The target is a DUF5675 domain-containing protein from unclassified Caudoviricetes.

Target sequence: MRLIQKRRYFEELTLSEVFTDKGEFVCRLVERPYLNNQPNVSCVPEGVYIFSPHKSPSQGDCFILEAHSLGVYTQTHPKAVRTHILWHVGNTAKDVIGCAAVGQEFTSIGGAWGVNNSRVTLDRLKKLITKQTFLIIEKH

Starting minibinder: MKKKTKAQIAAAAQIRRIKRQLAYAKKHKIYELVEDLYEEVEKVMEEALGPIYSGGPGEIAFTDEELDELEDLMEEIREEEEKAQ

Predicted starting complex, target first:
Amino acid sequence: MRLIQKRRYFEELTLSEVFTDKGEFVCRLVERPYLNNQPNVSCVPEGVYIFSPHKSPSQGDCFILEAHSLGVYTQTHPKAVRTHILWHVGNTAKDVIGCAAVGQEFTSIGGAWGVNNSRVTLDRLKKLITKQTFLIIEKH
Amino acid sequence: MKKKTKAQIAAAAQIRRIKRQLAYAKKHKIYELVEDLYEEVEKVMEEALGPIYSGGPGEIAFTDEELDELEDLMEEIREEEEKAQ
């Protein structure tokens, strides 16, 4: 099973819907705006990623992205532009600092767009995606 | 009974070549080749999925089974890279 993330870019955030390679809906994401893959302020570039189940000391159960050709590594490396890029629990773009917050529906939270049901969604994804796969990030 | 297109024949050959090169790199511990194969599989997967999902140019050349093989190859490549670290 492969995952396809369809992004829509806005001034203050990036919203995505994710589908399987068979067209089945998986989840929704919120990310930071794209700012030239800049650490701590930008979402990661469009492209093909390795997507793996992961356990983070700070975030617990999550998923991690890797694409060496795009400078995205799972850990510190001389060639890394970004490290530790996760899908994890969160609601708004401010919660994620370059990662992605997972959710079921887009919703307004304190006047900003985000996602809801983040913990429930992440728990569901951990049961659905149990091994490494590919994630394609592209513009809607 | 359908004959394979030129693209489908090339796709199958690519997978076989990557398998042979990875086996060779593993046997002889050639980690530069493992790194090259990582980037090659990234590119192959991007080309394979573009026509299916993004409306990119080209035809659908890879079967679902072959896409699964590419995923397995990438897992094997990543494991081999960890040994070099």
């Amino acid at each position: 099973m492969r995952l396809i993330q369809k992004r829509r870019y806005f001034e203050e955030l990036t919203l995505s819907e994710v589908f399987t390679d068979k067209g089945e809906f998986v989840c929704r994401l919120v990310e930071r705006p794209y700012l030239n893959n800049q650490p701590n302020v930008s979402c990661v570039p469009e492209g093909v990623y390795i997507f793996s189940p992961h356990k983070s000391p700070s975030q617990g159960d999550c998923f991690i992205l890797e694409a060496h050709s795009l400078g995205v590594y799972t850990q510190t490396h001389p060639k890394a532009v970004r490290t530790h890029i996760l899908w994890h629990v969160g609601n708004t773009a401010k919660d994620v600092i370059g990662c992605a917050a997972v959710g079921q529906e887009f919703t307004s939270i304190g006047g900003a767009w985000g996602v809801n049901n983040s913990r429930v969604t992440l728990d569901r994804l951990k049961k659905l995606i149990t091994k490494q796969t590919f994630l394609i990030i592209e513009k809607h | 009974m359908k004959k394979k297109t030129k693209a489908q024949i090339a796709a199958a050959a690519q997978i076989r070549r990557i398998k042979r090169q990875l086996a060779y790199a593993k046997k002889h511990k050639i980690y530069e080749l493992v790194e090259d194969l990582y980037e090659e599989v990234e590119k192959v997967m991007e080309e394979a999925l573009g026509p299916i999902y993004s409306g990119g140019p080209g035809e659908i050349a890879f079967t679902d089974e072959e896409l699964d093989e590419l995923e397995d190859l990438m897992e094997e490549i990543r494991e081999e890279e960890e040994k070099a670290q």

Every structure here is generated by a model, and every effect on binding is predicted from those structures rather than measured.

## Design 1

Here's what M to A at position 45, G to R at 56 and D to L at 64 are predicted to do to this binder: they lower affinity sharply. Originally, M45 rests on target V48 and F134, G56 has no lasting contact, and D64 pairs with target K22 despite the nearby negative D21. The variant finds no reliable placement, and we can't single out a cause.

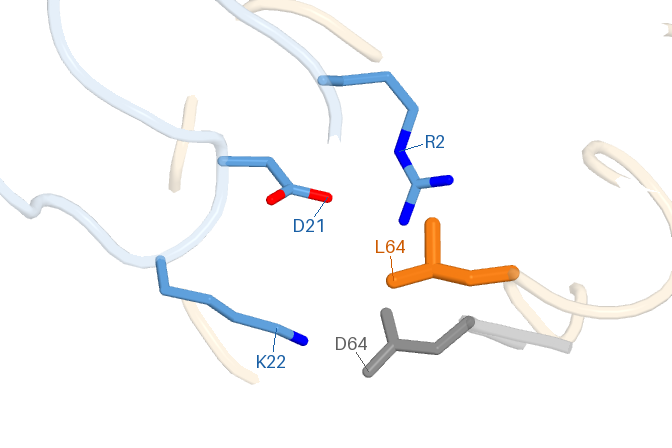
D to L at position 64 (old side chain gray, new orange), laid onto the earlier pose beside target R2, D21 and K22 (blue). Here and below, any dashes link polar atoms that lie close in one sampled model; the text counts only contacts that most of the models share.

## Design 2

M to A at position 45, on its own, is classed as affinity-enhancing in the prediction. This helix 2 residue lets go of target V48 but keeps F134. Binder L49 and L70 now reach F134 as M74 leaves it, so the smaller side chain may let its neighbors settle around that ring. This becomes the current lead, and it suggests that design 1's trouble involves its other substitutions.

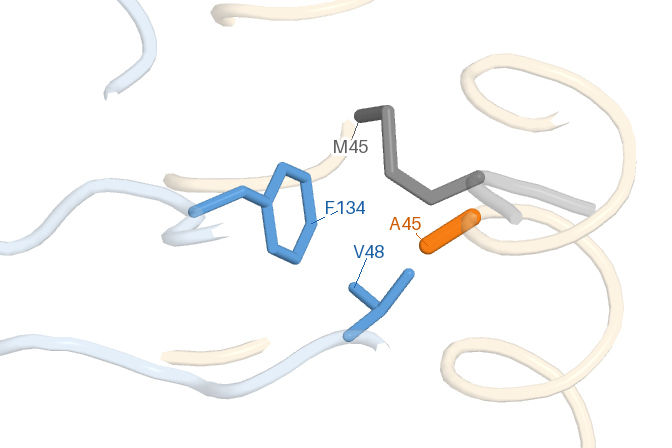
M to A at position 45, with target V48 and F134.

## Design 3

With R to S at position 78, the modelled association seems to deteriorate badly. From helix 3, R78 lies against target I50, forms a salt bridge with E66, and hydrogen-bonds to S52 and Q132. With serine, the model can't dock the binder confidently. Perhaps so small and polar a residue leaves this patch too exposed.

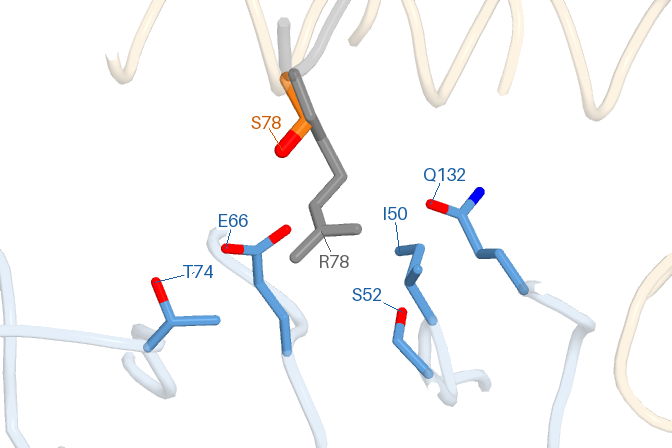
R to S at position 78, laid onto the earlier pose near target I50, E66 and Q132.

## Design 4

For Y to L at position 38, E to M at 42 and E to R at 71, the model expects binding to fall steeply. In the current lead, Y38 hydrogen-bonds to target E66, E42 to the loop at H68 and S69, and E71 to the stretch from Q132 to F134. E71 also pairs with target R2, which an arginine would likely repel. No dependable pose emerges, though the blame can't be divided.

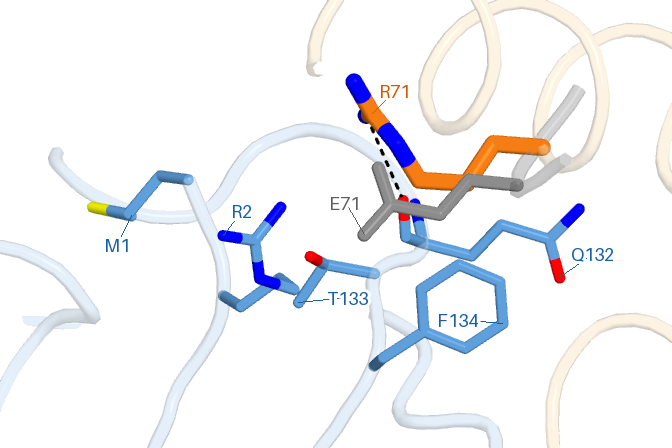
E to R at position 71, with target R2, Q132, T133 and F134.

## Design 5

Once we change E to D at position 46, the binder is predicted to grip far more loosely than the current lead. Both side chains touch target V48, so the contacts don't explain the drop. Possibly aspartate, shorter and less comfortable in a helix, brings its charge too near that nonpolar valine.

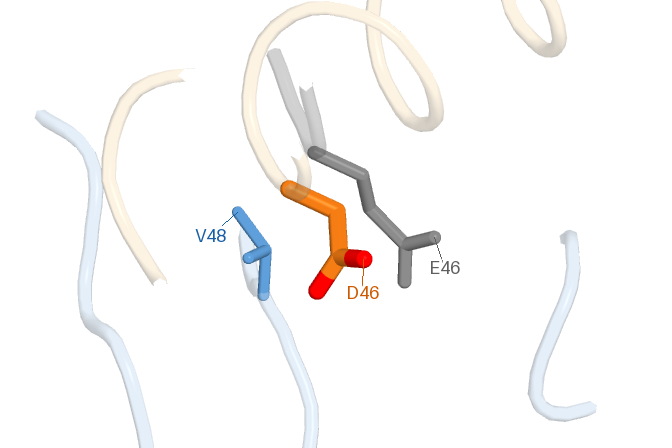
E to D at position 46, with target V48.

## Design 6

The variant with Q to L at position 85 is expected to bind much more weakly than the current lead. The binder's last residue hydrogen-bonds to target Q75, which a leucine side chain can't do, and the variant's placement becomes uncertain. One bond at the chain's end hardly explains so large an effect.

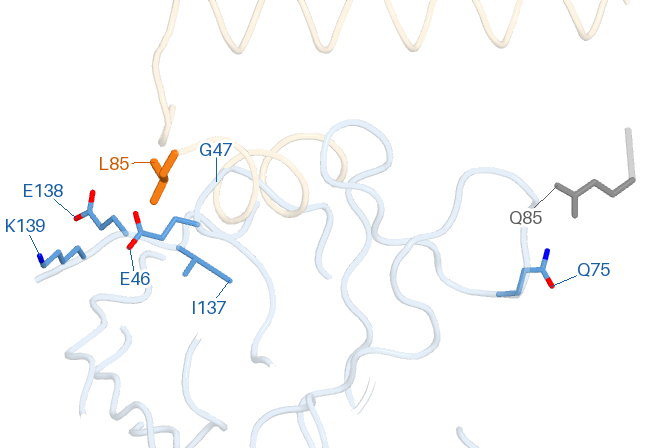
Q to L at position 85, laid onto the earlier pose near target Q75 and E138.

## Design 7

Here's what D to E at position 64 and L to D at 67 do in the model: they cut affinity heavily. D64 bridges target R2 and K22, while L67 leans on R2. The variant yields no trustworthy pose. Longer reach at 64 could spoil the geometry, or another acid at 67 could crowd the charges and remove useful packing.

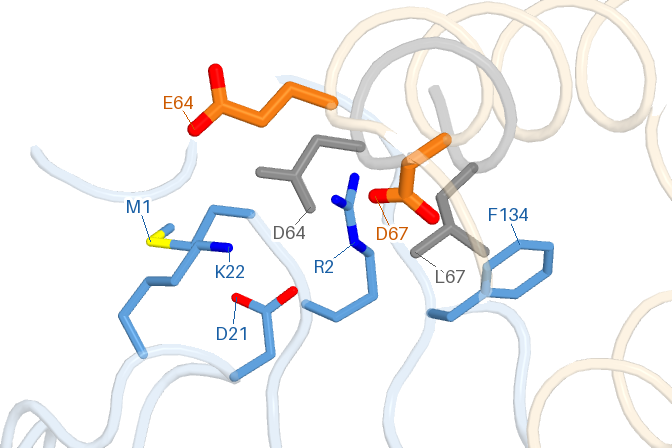
D to E at position 64 and L to D at 67, laid onto the earlier pose near target R2, D21 and K22.

## Design 8

Together, A to Y at position 45, E to A at 71 and D to E at 72 are predicted to be strongly affinity-reducing. Beforehand, A45 sits against target F134, E71 ties together R2 and T133, and D72 grazes K131. Afterward, the model settles on no arrangement. Crowding at 45 and lost polar bonds at 71 are both plausible causes.

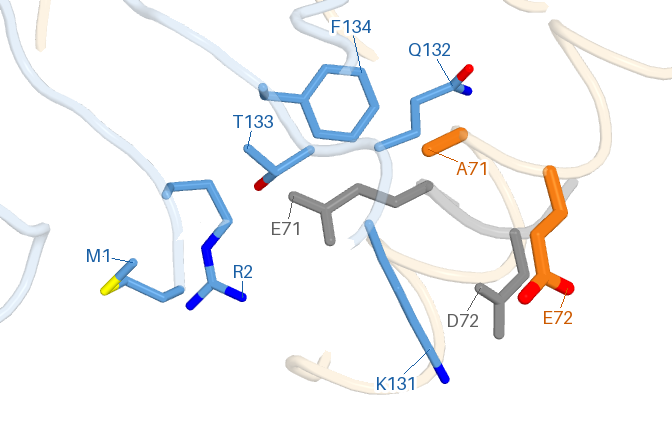
E to A at position 71 and D to E at 72, with target R2, K131, T133 and F134.

## Design 9

With K to A at position 2, E to Y at 46 and G to R at 50, the computed association seems to improve. Binder positions 2 and 50 have no steady contact before or after. Y46 keeps the contact with target V48, offering a ring that may suit valine better than an acid does, and binder I52 and Y53 gain target D21 and I4, respectively. Replacing glycine may also steady helix 2. All three substitutions share the credit and enter the current lead.

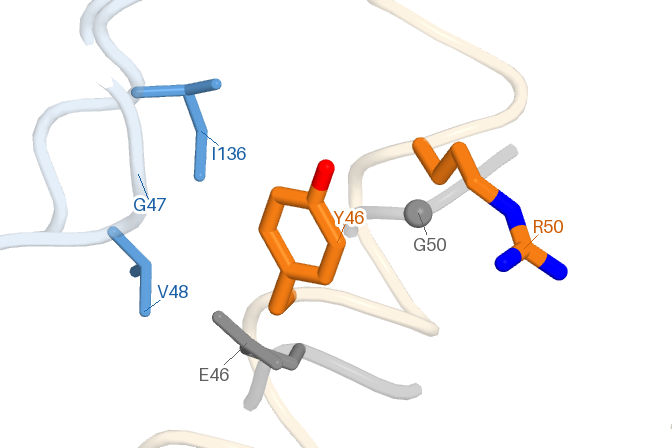
E to Y at position 46 and G to R at 50, with target V48 and I136.

## Design 10

For Y to L at position 38 and E to T at 71, the model expects binding to fall a long way. L38 loses the hydrogen bond to target E66 and only brushes H68. T71 still touches target Q132 and T133, but without the hydrogen bonds or the R2 salt bridge. The binder shifts, and its E42 loses hold of the target's loop backbone. These polar anchors probably keep the helices in register.

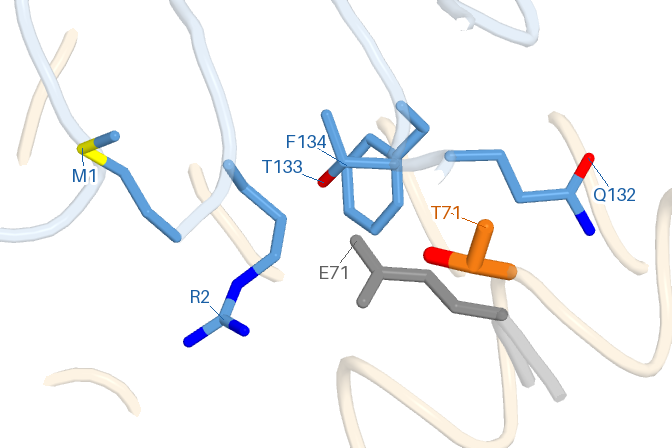
E to T at position 71, with target R2, Q132, T133 and F134.

## Design 11

Once we change E to A at position 75, the predicted grip is about as tight as the current lead's. Either residue rests against target Q132, so the charge appears dispensable. We keep the glutamate.

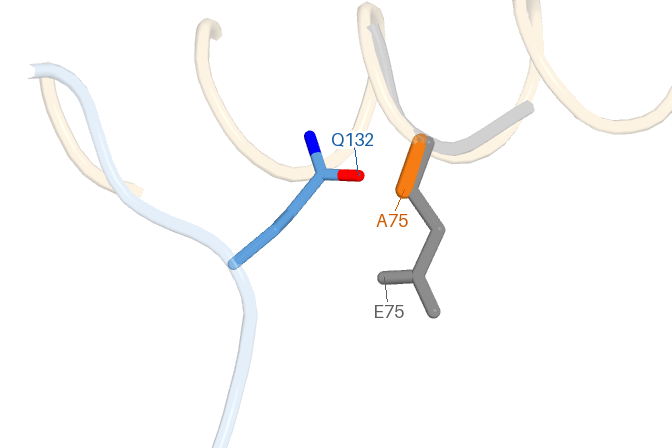
E to A at position 75, with target Q132.

## Design 12

The variant with Y to A at position 53 and S to R at 54 is expected to bind more strongly than the current lead. A53 gives up target E138 but retains I4, I136 and the backbone hydrogen bond to K6. Where serine only skimmed E138, R54 lies against it and forms a salt bridge. The smaller residue may make room for this charge pairing. We carry both forward as the current lead.

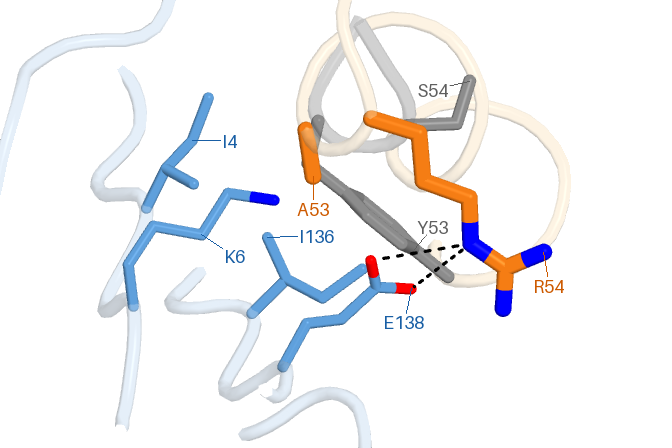
Y to A at position 53 and S to R at 54, with target I4, K6, I136 and E138.

## Design 13

Here's what I to Q at position 60 and E to A at 75 are predicted to do: they leave affinity essentially unchanged. Position 60, in a binder loop, makes no regular contact either way. A75 now scarcely reaches target Q132, apparently at little cost.

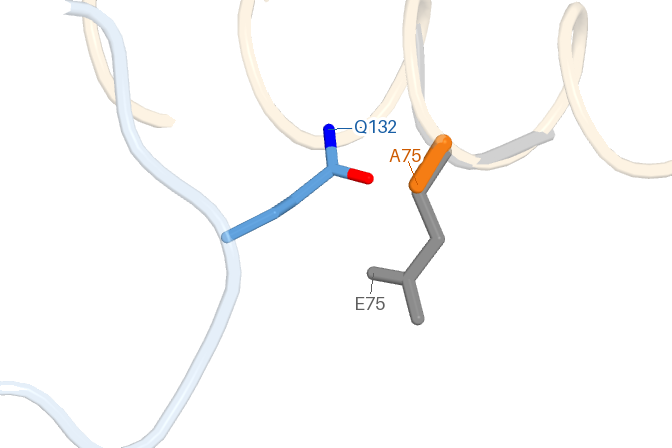
E to A at position 75, with target Q132.

## Design 14

E to L at position 75 is classed as affinity-neutral by the model. Leucine lies against target Q132 just as glutamate does, and a greasier side chain seems to earn nothing beside this polar residue.

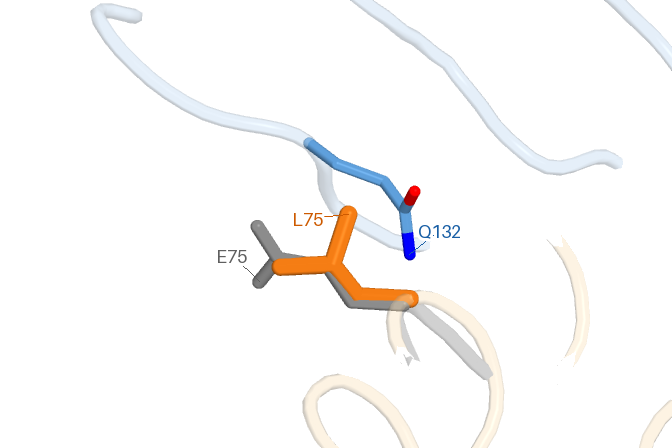
E to L at position 75, with target Q132.

## Design 15

With E to A at position 75 and R to L at 78, the predicted association seems to hold. A75 just brushes target Q132. L78 loses the E66 salt bridge and Q132 hydrogen bond, keeping only light contact with those target residues and I50. So that bridge isn't essential here. Leucine may offer cover that serine couldn't in design 3, although the lead has also changed since then.

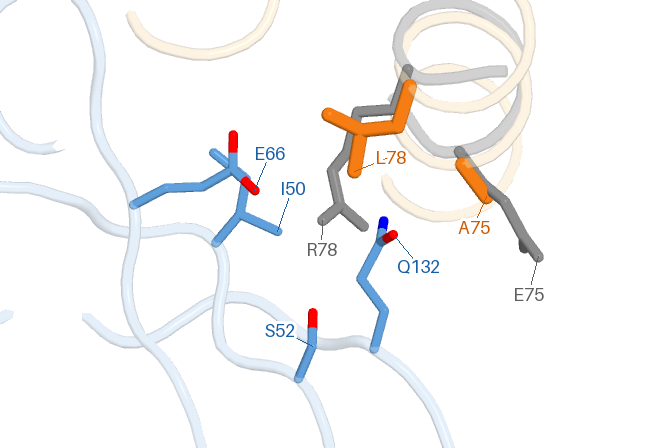
E to A at position 75 and R to L at 78, with target I50, E66 and Q132.

## Design 16

For A to Q at position 53 and R to H at 54, the model expects binding to fall. Q53 touches target I4 and E138 but loses I136 and the backbone bond to K6. H54, shorter and mostly uncharged, doesn't hold E138. Either loss could matter, and the pairing from design 12 stays.

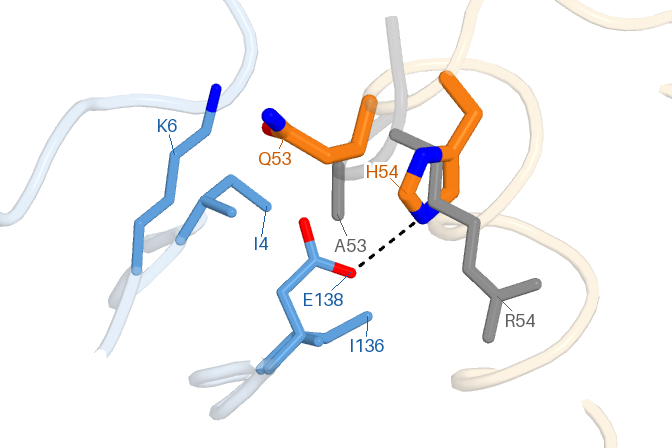
A to Q at position 53 and R to H at 54, with target I4, K6, I136 and E138.

## Design 17

Once we change E to S at position 75, the binder should, by prediction, grip about as tightly as the current lead. Serine hardly meets target Q132, again suggesting that this contact contributes little.

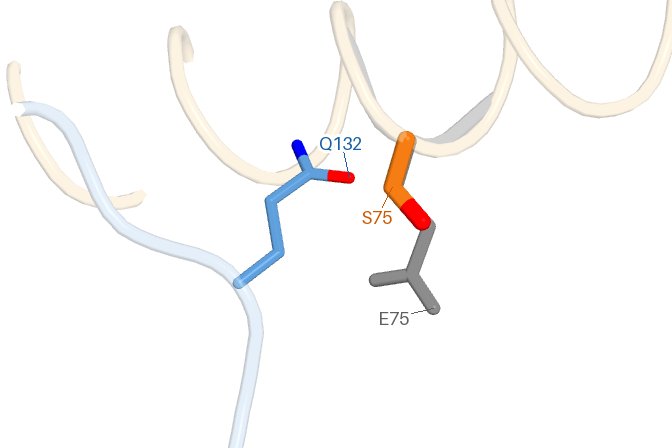
E to S at position 75, with target Q132.

## Design 18

The variant with K to R at position 43 and R to L at 78 is predicted to bind on par with the current lead. Neither residue at 43 engages the target consistently. Leucine again trades arginine's polar bonds for a light touch on target I50, E66 and Q132. We adopt neither substitution.

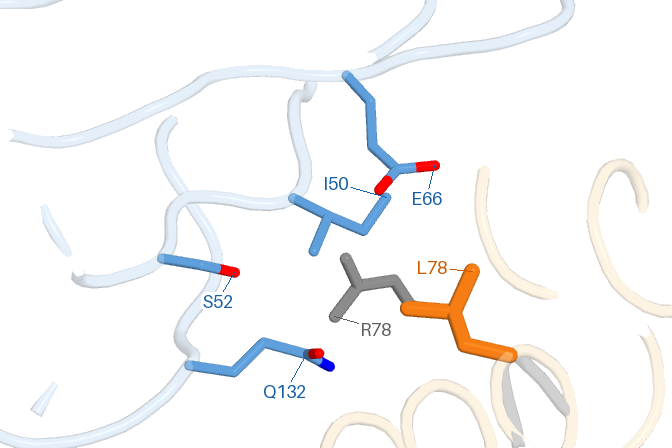
R to L at position 78, with target I50, E66 and Q132.

## Design 19

Here's what I to T at position 52, R to N at 54 and E to N at 75 do to the predicted affinity: they lower it greatly. T52 loses target D21, and N54 loses E138, while N75 gains a hydrogen bond to Q132. Given how tolerant position 75 has been, the helix 2 losses are the likelier cause.

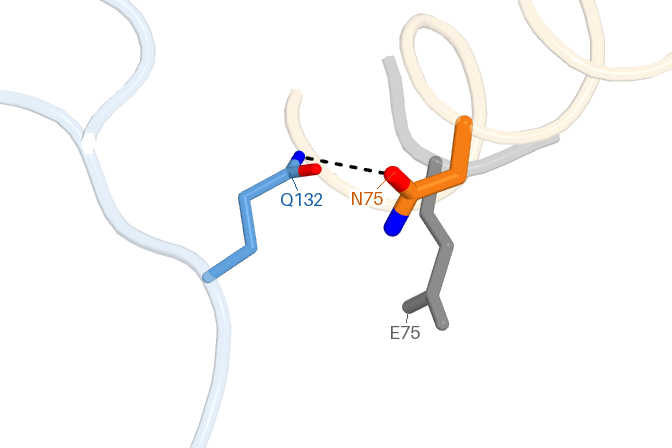
E to N at position 75, with target Q132.

## What this target wants

The best overall is design 12, with a confidently modelled interface and far better predicted binding than the start. It carries K to A at position 2, M to A at 45, E to Y at 46, G to R at 50, Y to A at 53 and S to R at 54.

Final sequence: MAKKTKAQIAAAAQIRRIKRQLAYAKKHKIYELVEDLYEEVEKVAYEALRPIARGGPGEIAFTDEELDELEDLMEEIREEEEKAQ

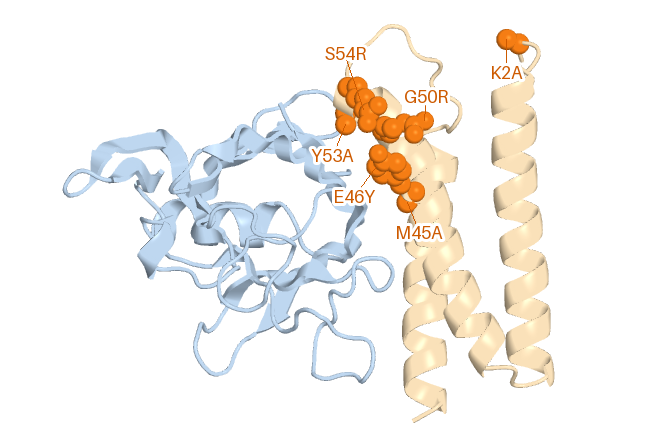
The final complex, with the target pale blue, the binder pale orange and the changed side chains as orange spheres.

The predictions favor a closely fitted nonpolar center. Binder A45, Y46, L49, A53, L70 and M74 cover target I4, V48, I50, F134 and I136, with small side chains at 45 and 53 and a ring at 46.

Around that center, they favor matched polar partners: binder Y38 for target E66, E42 for the loop at H68 and S69, and R54 for E138. Binder D64, D68 and E71 meet target R2, with L67 alongside and E71 also bonding to the target's backbone. Much of this evidence comes from combined substitutions, so individual contributions remain uncertain.

Position 75 accepts varied side chains, and position 78 accepts arginine or leucine. The predictions argue against serine at 78, aspartate at 46 and leucine at 85, and against combinations that disturb the anchors at 38, 42, 54, 64 or 71.